Biochemist: The target is a bacterial iron-only hydrogenase system regulator: MKHSTIMAILIDQRTDAAPEVQKVLTDNGCLISTRLGMHESSSCAEEGMIILDLVGSQAEVAELQEALTEIEGVKVKSMELDFE

The starting antibody Fv, numbered sequentially along its heavy (HC) and light (LC) chains, is: VH: DVQLQESGPSLVKPSQTLSLTCSVTGDTYTFFGLSWIRKFPGNRLEYMGYVFAYGSTGYNPSLKSRISITRDTSKNQYYLDLNSVTTEDTATYYCANFSLRYWGQGTLVTVSA VL: DIVLTQSPATLSVTPGNSVSLSCRASQSVGTRVHWYQQKSHESPRLLIKAASELMSGIPSRFSGSGSGTDFTLSINSVETEDFGMYFCQQRVSPIRTFGGGTKLEIK

Predicted complex (target, then binder):
């Protein structure tokens, strides 16, 4: 059964959120099949947005999303895709 | 910052449906799962179930035939329906996020004839 | 179902003394245990996540330890505002379960 969750993480670069985001992603690394880091063209120092392809259950994805949103300066949205 | 607030009747008669609403404010960007929990008069907590933003639900097996948890994302509201209540359903009902980090104030519901 | 057994059910303590509260799981839960405090007429408050991670704003006299099946919440030098109910909660199953609670009361 093919099941995919895409998660977008927006990081406010005026904050020190990036290390905290990285820690949460590392702690949940088994859920992450693909990670894309994205920079805005006018701001090239750090990733302002991260896109994830996740392989976990809906419950695992929800816990990851809530852990990320607890970090000041972080916004998260996700989309679940399946053939059901 | 996320704030949750329960609302609904404080008294429900046996055999009726207990219906509660959880209103969520301050959360415009999160993909949330929302949980319902109740505390019985003896201070025992029971996790009732959850609903995710996509509408998927999970229910405590002890309640599965009687419980329904739904959402209206346009209003940032989440709903609990518990059918066929008895006096044993008297409890303080809480909504919380899926991780149980943020909780509402709770609302006491008494089931009595 | 994962059952969490908390002991003791009631713990009487004189302020200034230290206490430990036990939570035992019926099967291994790794470190996926949270500890909550609930005072009279208040909502539960998350104290410790993931067995040992102290939440921001929680006094450092609180600490958690354990993994697998045995977990401990410790309060060093109990203060009067610490009295109330304490619950452990497992996070392995999406359908959470709570321990029966320990009531911390003044001796």
């Amino acid at each position: 059964m093919k099941h995919s969750t895409i998660m977008a993480i927006l990081i406010d670069q005026r904050t020190d959120a990036a290390p905290e985001v990285q820690k949460v992603l590392t702690d949940n690394g088994c859920l992450i099949s693909t990670r894309l880091g994205m920079h805005e063209s006018s701001s090239c120092a750090e990733e302002g947005m991260i896109i994830l392809d996740l392989v976990g259950s809906q419950a695992e994805v929800a816990e990851l999303q809530e852990a990320l949103t607890e970090i000041e300066g972080v916004k998260v949205k996700s989309m679940e895709l399946d053939f059901e | 910052d996320v704030q949750l607030q329960e609302s609904g009747p404080s008294l429900v008669k046996p055999s009726q449906t207990l219906s509660l609403t959880c209103s969520v404010t301050g959360d415009t960007y999160t993909f949330f799962g929302l949980s319902w929990i109740r505390k019985f008069p003896g201070n025992r907590l029971e996790y009732m179930g959850y609903v995710f933003a996509y509408g998927s639900t999970g229910y405590n097996p002890s309640l599965k035939s009687r419980i329904s948890i739904t959402r209206d994302t346009s209003k940032n509201q989440y709903y609990l329906d518990l059918n066929s209540v008895t006096t044993e359903d008297t409890a303080t009902y809480y909504c919380a996020n899926f991780s149980l980090r943020y909780w509402g104030q709770g609302t006491l519901v008494t089931v009595s004839a | 179902d994962i059952v969490l057994t908390q002991s003791p059910a009631t713990l009487s303590v004189t302020p200034g003394n230290s206490v430990s509260l036990s939570c035992r799981a019926s099967q291994s839960v790794g470190t996926r245990v949270h500890w909550y405090q609930q005072k009279s007429h208040e909502s539960p408050r998350l104290l410790i996540k993931a067995a040992s991670e102290l939440m921001s704003g929680i006094p450092s006299r609180f600490s958690g330890s354990g993994s697998g099946t045995d977990f401990t919440l410790s309060i060093n030098s109990v203060e009067t505002e610490d009295f109330g109910m304490y619950f452990c909660q497992q996070r392995v199953s999406p359908i959470r379960t709570f321990g029966g609670g320990t009531k911390l009361e003044i001796k």

Structural biologist: All structures here are computed, and every effect on binding reflects a prediction model's judgment of the interface rather than a measurement.

Biochemist: What does HC Phe98Ile do in CDR-H3?

Structural biologist: It comes out behind in the prediction. The model cannot place the antibody reliably with either the aromatic ring or the branched chain, so there are no contacts to explain why.

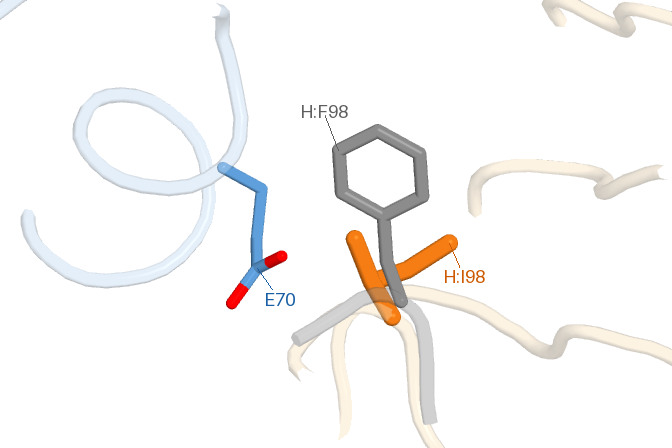
HC Phe98Ile near target Glu70, with the old side chain gray, the new one orange and target residues blue. Dashes in these pictures mark polar contacts in a single prediction; only those that persist from model to model count as bonds in the text.

Biochemist: And HC Gly33Lys, in CDR-H1?

Structural biologist: Computed binding goes down. A long, charged side chain appears where there was none, but both placements are too uncertain to suggest a cause.

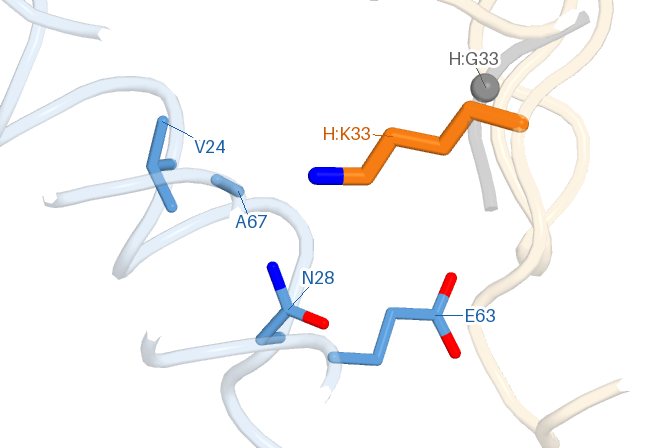
HC Gly33Lys with target Val24, Asn28, Glu63 and Ala67.

Biochemist: What about HC Thr28Glu, in the same loop?

Structural biologist: The prediction is about level. The added negative charge finds no dependable partner, and the starting design remains the baseline.

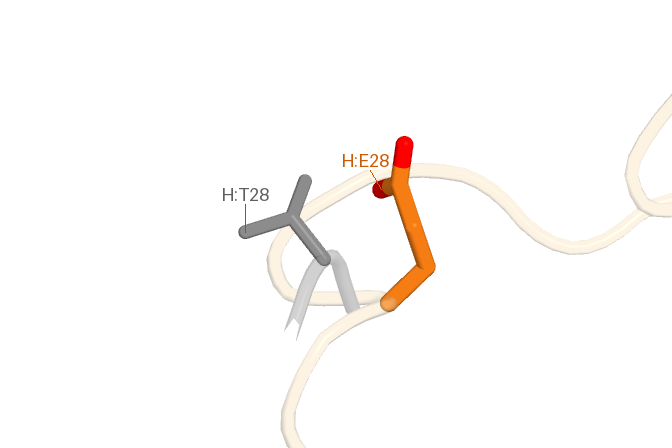
HC Thr28Glu, with no target residue near enough to draw.

Biochemist: The next step is HC Tyr54Gln, in CDR-H2.

Structural biologist: That is predicted to stabilize the complex, and it becomes the baseline. The antibody now settles into a defined position, with glutamine hydrogen-bonding to target Gln58 and Glu80. A flexible amide that both donates and accepts hydrogen bonds may suit this polar spot better than a bulky ring.

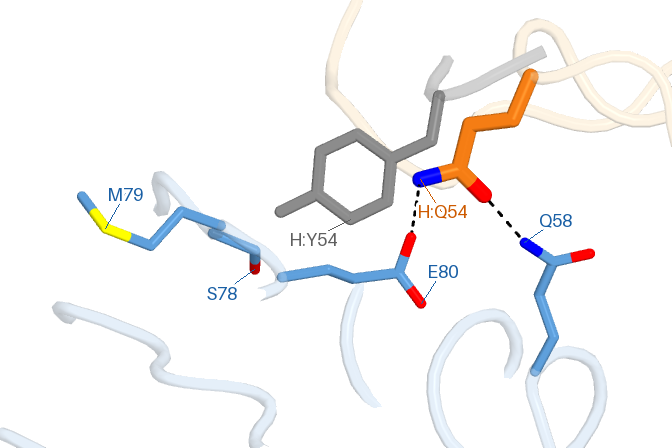
HC Tyr54Gln with target Gln58, Ser78, Met79 and Glu80.

Biochemist: How does HC Thr30Lys fare in CDR-H1?

Structural biologist: Computed binding hardly moves, so the baseline stays. Threonine hydrogen-bonds to the backbone of target Ser78, whereas lysine lies against target Thr69. HC Phe32 also reaches Thr69, and HC Tyr102 replaces HC Arg101 against target Glu70, adding a hydrogen bond. But HC Gln54 loses its bond to target Gln58, so the changes seem to cancel.

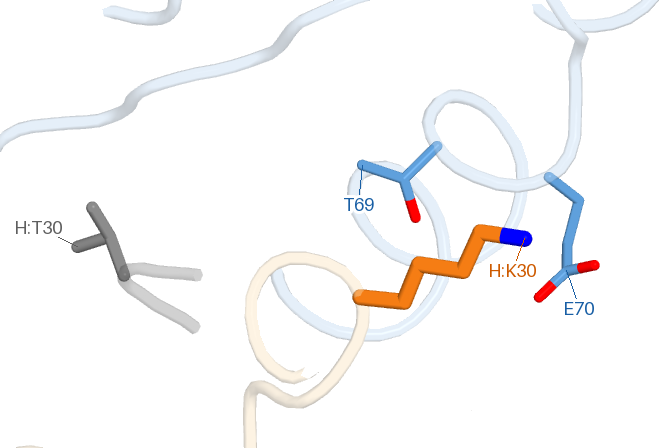
HC Thr30Lys with target Thr69 and Glu70.

Biochemist: And HC Thr30Gly + LC Arg91Ser?

Structural biologist: The pair draws even in the prediction and is not kept. Position 30 trades its bond to target Ser78 for one from its own backbone to target Gln65, and HC Tyr29 meets target Val76. In CDR-L3, the short serine gives up arginine's salt bridge to target Glu63. LC Glu53 loses both a salt bridge to target Lys23 and an awkward closeness to target Asp27. Neither edit's share can be separated out.

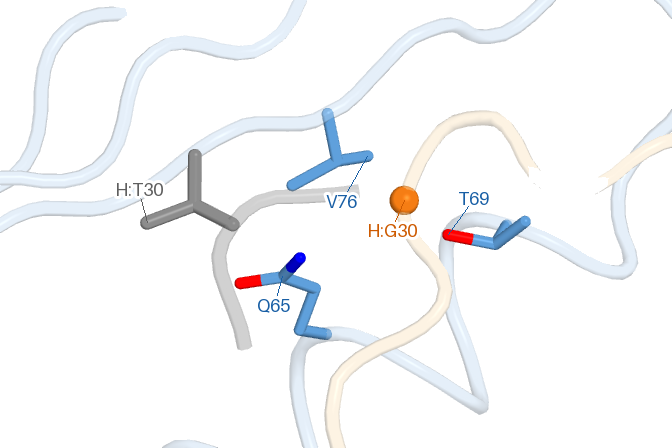
HC Thr30Gly with target Gln65, Thr69 and Val76.

Biochemist: What happens with HC Thr30Lys + HC Phe52Leu?

Structural biologist: This comes out ahead in the prediction, and both edits enter the baseline. Lys30 again exchanges the bond to target Ser78 for contact with Thr69, with similar shifts at HC Phe32, Arg101 and Tyr102. In CDR-H2, phenylalanine covers target Gln58, Ala59 and Ala62, while leucine keeps Gln58 and Ala62, and HC Gln54 now nestles against Gln58. Since Thr30Lys alone is neutral, leucine appears to make the difference, at least alongside lysine. Its smaller side chain may fit the helix surface more closely.

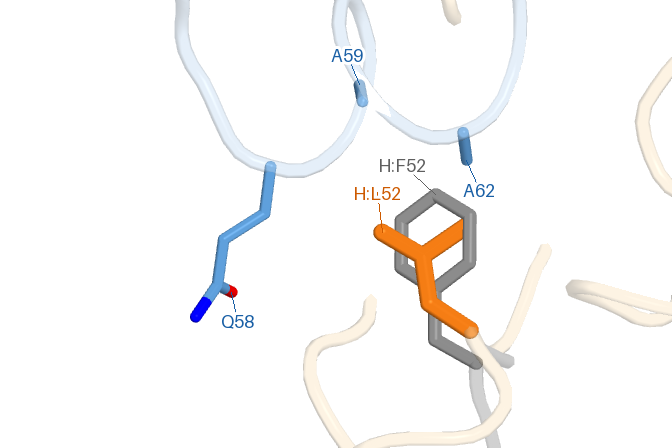
HC Phe52Leu with target Gln58, Ala59 and Ala62.

Biochemist: What does HC Gly33Lys do on this baseline?

Structural biologist: It is predicted to destabilize the complex severely. Glycine just grazes target Glu66, and with lysine the antibody has no reliable placement. A positive charge beside a glutamate might look attractive, but there is probably no room for the side chain.

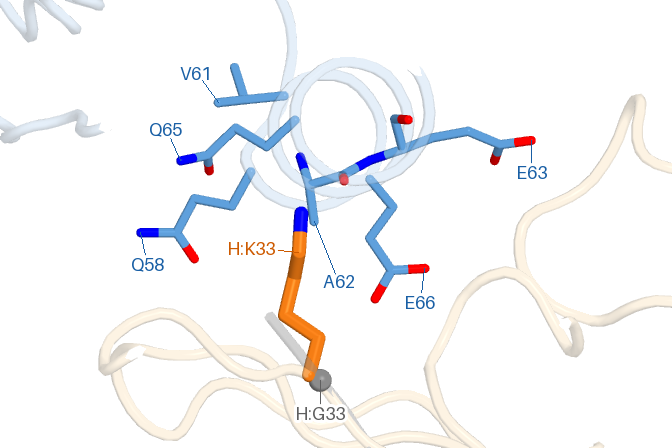
HC Gly33Lys with target Gln58, Val61, Ala62, Glu63, Gln65 and Glu66.

Biochemist: Then HC Tyr102Leu, in CDR-H3?

Structural biologist: Computed binding drops. Tyrosine rests against target Glu70 and hydrogen-bonds to it, while leucine, shorter and without a polar group, makes no lasting contact. HC Arg101 picks up a salt bridge to Glu70, apparently too little to compensate.

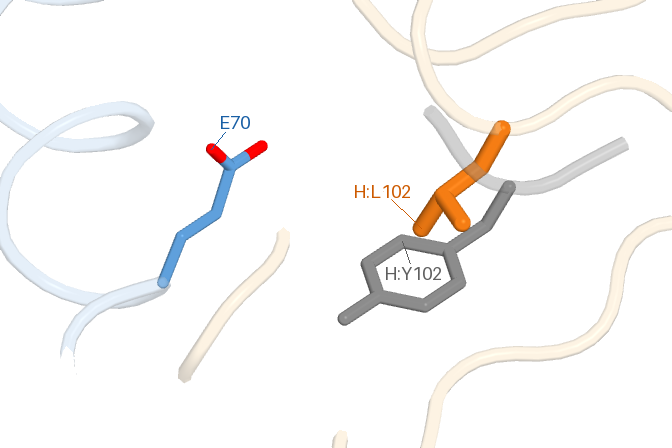
HC Tyr102Leu with target Glu70.

Biochemist: What about HC Tyr29Gly, in CDR-H1?

Structural biologist: That falls behind in the prediction. Tyrosine only brushes target Thr69 and Lys75, and glycine holds on to nothing. Such light contacts hardly explain the loss, though glycine might also loosen the loop.

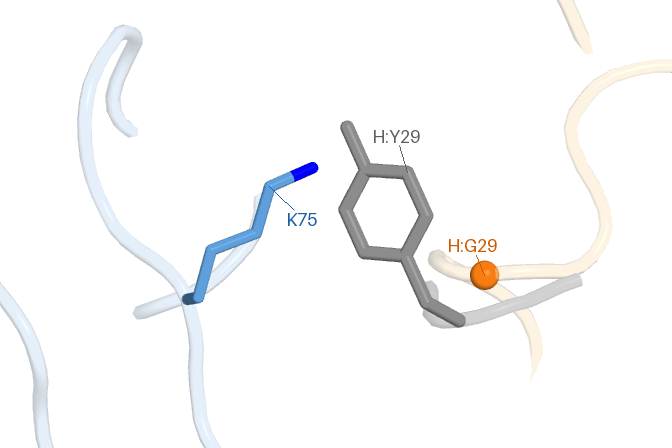
HC Tyr29Gly with target Lys75.

Biochemist: And HC Phe32Ala, further along that loop?

Structural biologist: Computed binding goes up, making this the baseline. Phenylalanine lies across target Ala62, Gln65, Glu66 and Thr69. Alanine gives up only Thr69, and the backbones of HC Ala32 and Gly33 now both hydrogen-bond to Glu66. Removing the ring probably lets the loop approach the helix closely enough for its main chain to engage.

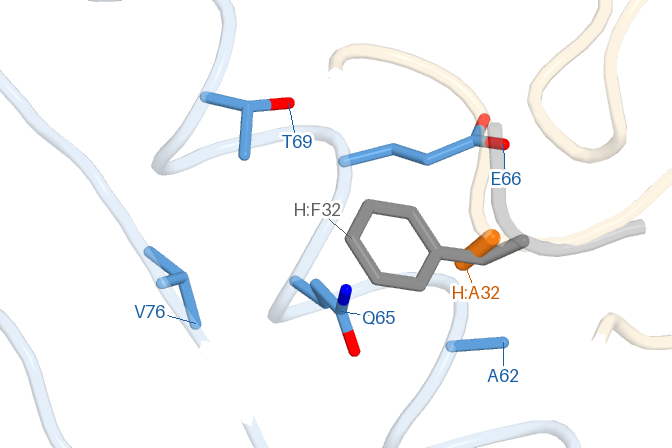
HC Phe32Ala with target Ala62, Gln65, Glu66, Thr69 and Val76.

Biochemist: How about HC Ala32Val + HC Tyr102Lys?

Structural biologist: The pair comes out far behind in the prediction. Valine touches the same three target residues as alanine, but both backbone bonds to Glu66 vanish, perhaps because its branched side chain holds the loop away. Lysine, despite its favorable charge, keeps none of tyrosine's hold on target Glu70. HC Gln54 also slips off target Gln58, while HC Lys30 gains contact with Thr69. Either edit could contribute to the loss.

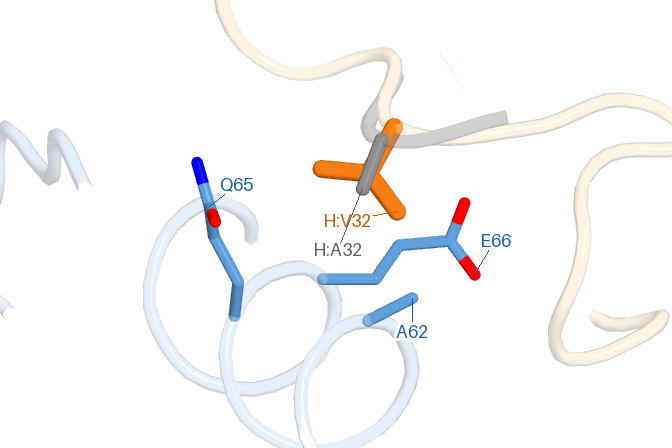
HC Ala32Val with target Ala62, Gln65 and Glu66.

Biochemist: What does HC Asn97Tyr do in CDR-H3?

Structural biologist: It is predicted to destabilize the complex sharply. Asparagine sits against target Glu66 and hydrogen-bonds to it, but with tyrosine the model finds no dependable arrangement. The large ring likely cannot fit where the two loops converge on that glutamate.

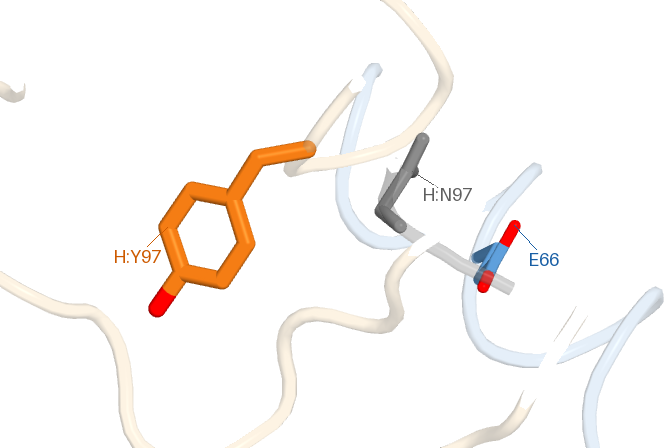
HC Asn97Tyr with target Glu66.

Biochemist: And HC Arg101Leu, in the same loop?

Structural biologist: Computed binding is essentially unchanged, and arginine stays. It only skims target Glu70, whereas leucine leans against that residue. The positive charge seems to contribute little here, and the added nonpolar contact brings no clear benefit.

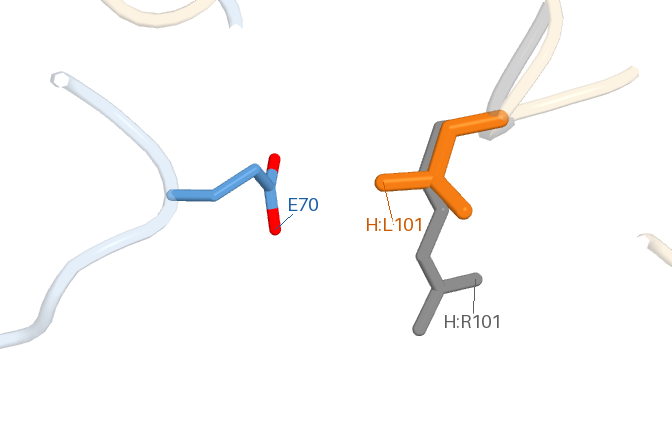
HC Arg101Leu with target Glu70.

Biochemist: What about HC Tyr29Glu?

Structural biologist: It ties in the prediction, so the baseline holds. Tyrosine by now lies along target Thr69, Lys75 and Val76, and hydrogen-bonds to the Val76 backbone. Glutamate replaces all this with a salt bridge to Lys75, while HC Lys30 gains a bond to the backbone of target Thr69. The two ways of meeting this strand appear comparable.

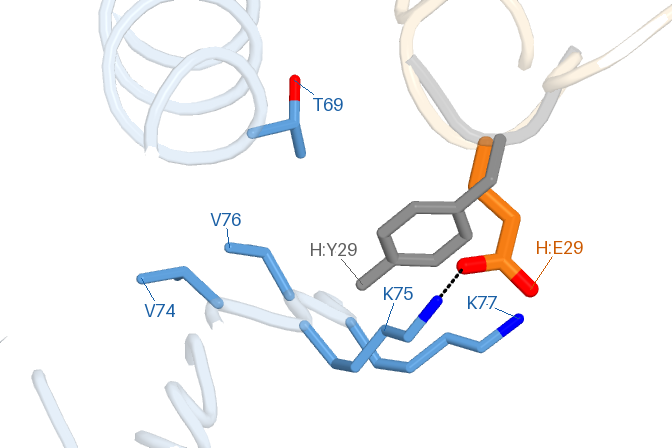
HC Tyr29Glu with target Thr69, Val74, Lys75, Val76 and Lys77.

Biochemist: Which design is best overall?

Structural biologist: The one carrying HC Thr30Lys + Phe32Ala + Phe52Leu + Tyr54Gln. It comes out far ahead of the start in the prediction, although its interface is modelled with only moderate confidence.

Its sequence is: VH: DVQLQESGPSLVKPSQTLSLTCSVTGDTYKFAGLSWIRKFPGNRLEYMGYVLAQGSTGYNPSLKSRISITRDTSKNQYYLDLNSVTTEDTATYYCANFSLRYWGQGTLVTVSA VL: DIVLTQSPATLSVTPGNSVSLSCRASQSVGTRVHWYQQKSHESPRLLIKAASELMSGIPSRFSGSGSGTDFTLSINSVETEDFGMYFCQQRVSPIRTFGGGTKLEIK

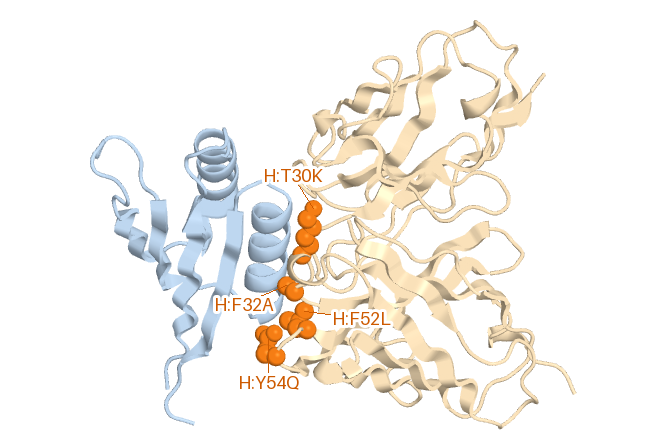
The final complex, with the target pale blue, the antibody pale orange and side chains that differ from the start as orange spheres.

Biochemist: So what does this target want from a binder?

Structural biologist: The predictions favor a close fit to its acidic helix, centered on Glu66. That residue takes hydrogen bonds from the backbones of HC Ala32, Gly33, Phe98 and Ser99, and from the side chains of HC Asn97 and Ser99. The preference is therefore for tiny residues at HC 32 and 33 and a compact polar one at 97.

Toward one end of the helix, target Ala59 and Ala62 offer a nonpolar surface, covered between them by HC Leu52, HC Phe98 and LC Pro94. Target Gln58 suits polar neighbors such as HC Gln54 and Ser56. Toward the other end, Glu70 favors tyrosine at HC 102. The adjoining strand accepts tyrosine or glutamate at HC 29, and HC 30 and 101 look tolerant.

The light chain supplies salt bridges, from Arg91 and Arg96 to target Glu63 and from Glu53 to target Lys23, though the step that loses two of them comes out level.

The predictions argue against bulk around target Glu66, glycine at HC 29, and giving up HC Phe98 or Tyr102 for aliphatic side chains. They also discourage adding lysine merely because the helix is acidic, since fit and hydrogen-bond geometry appear to matter more than charge.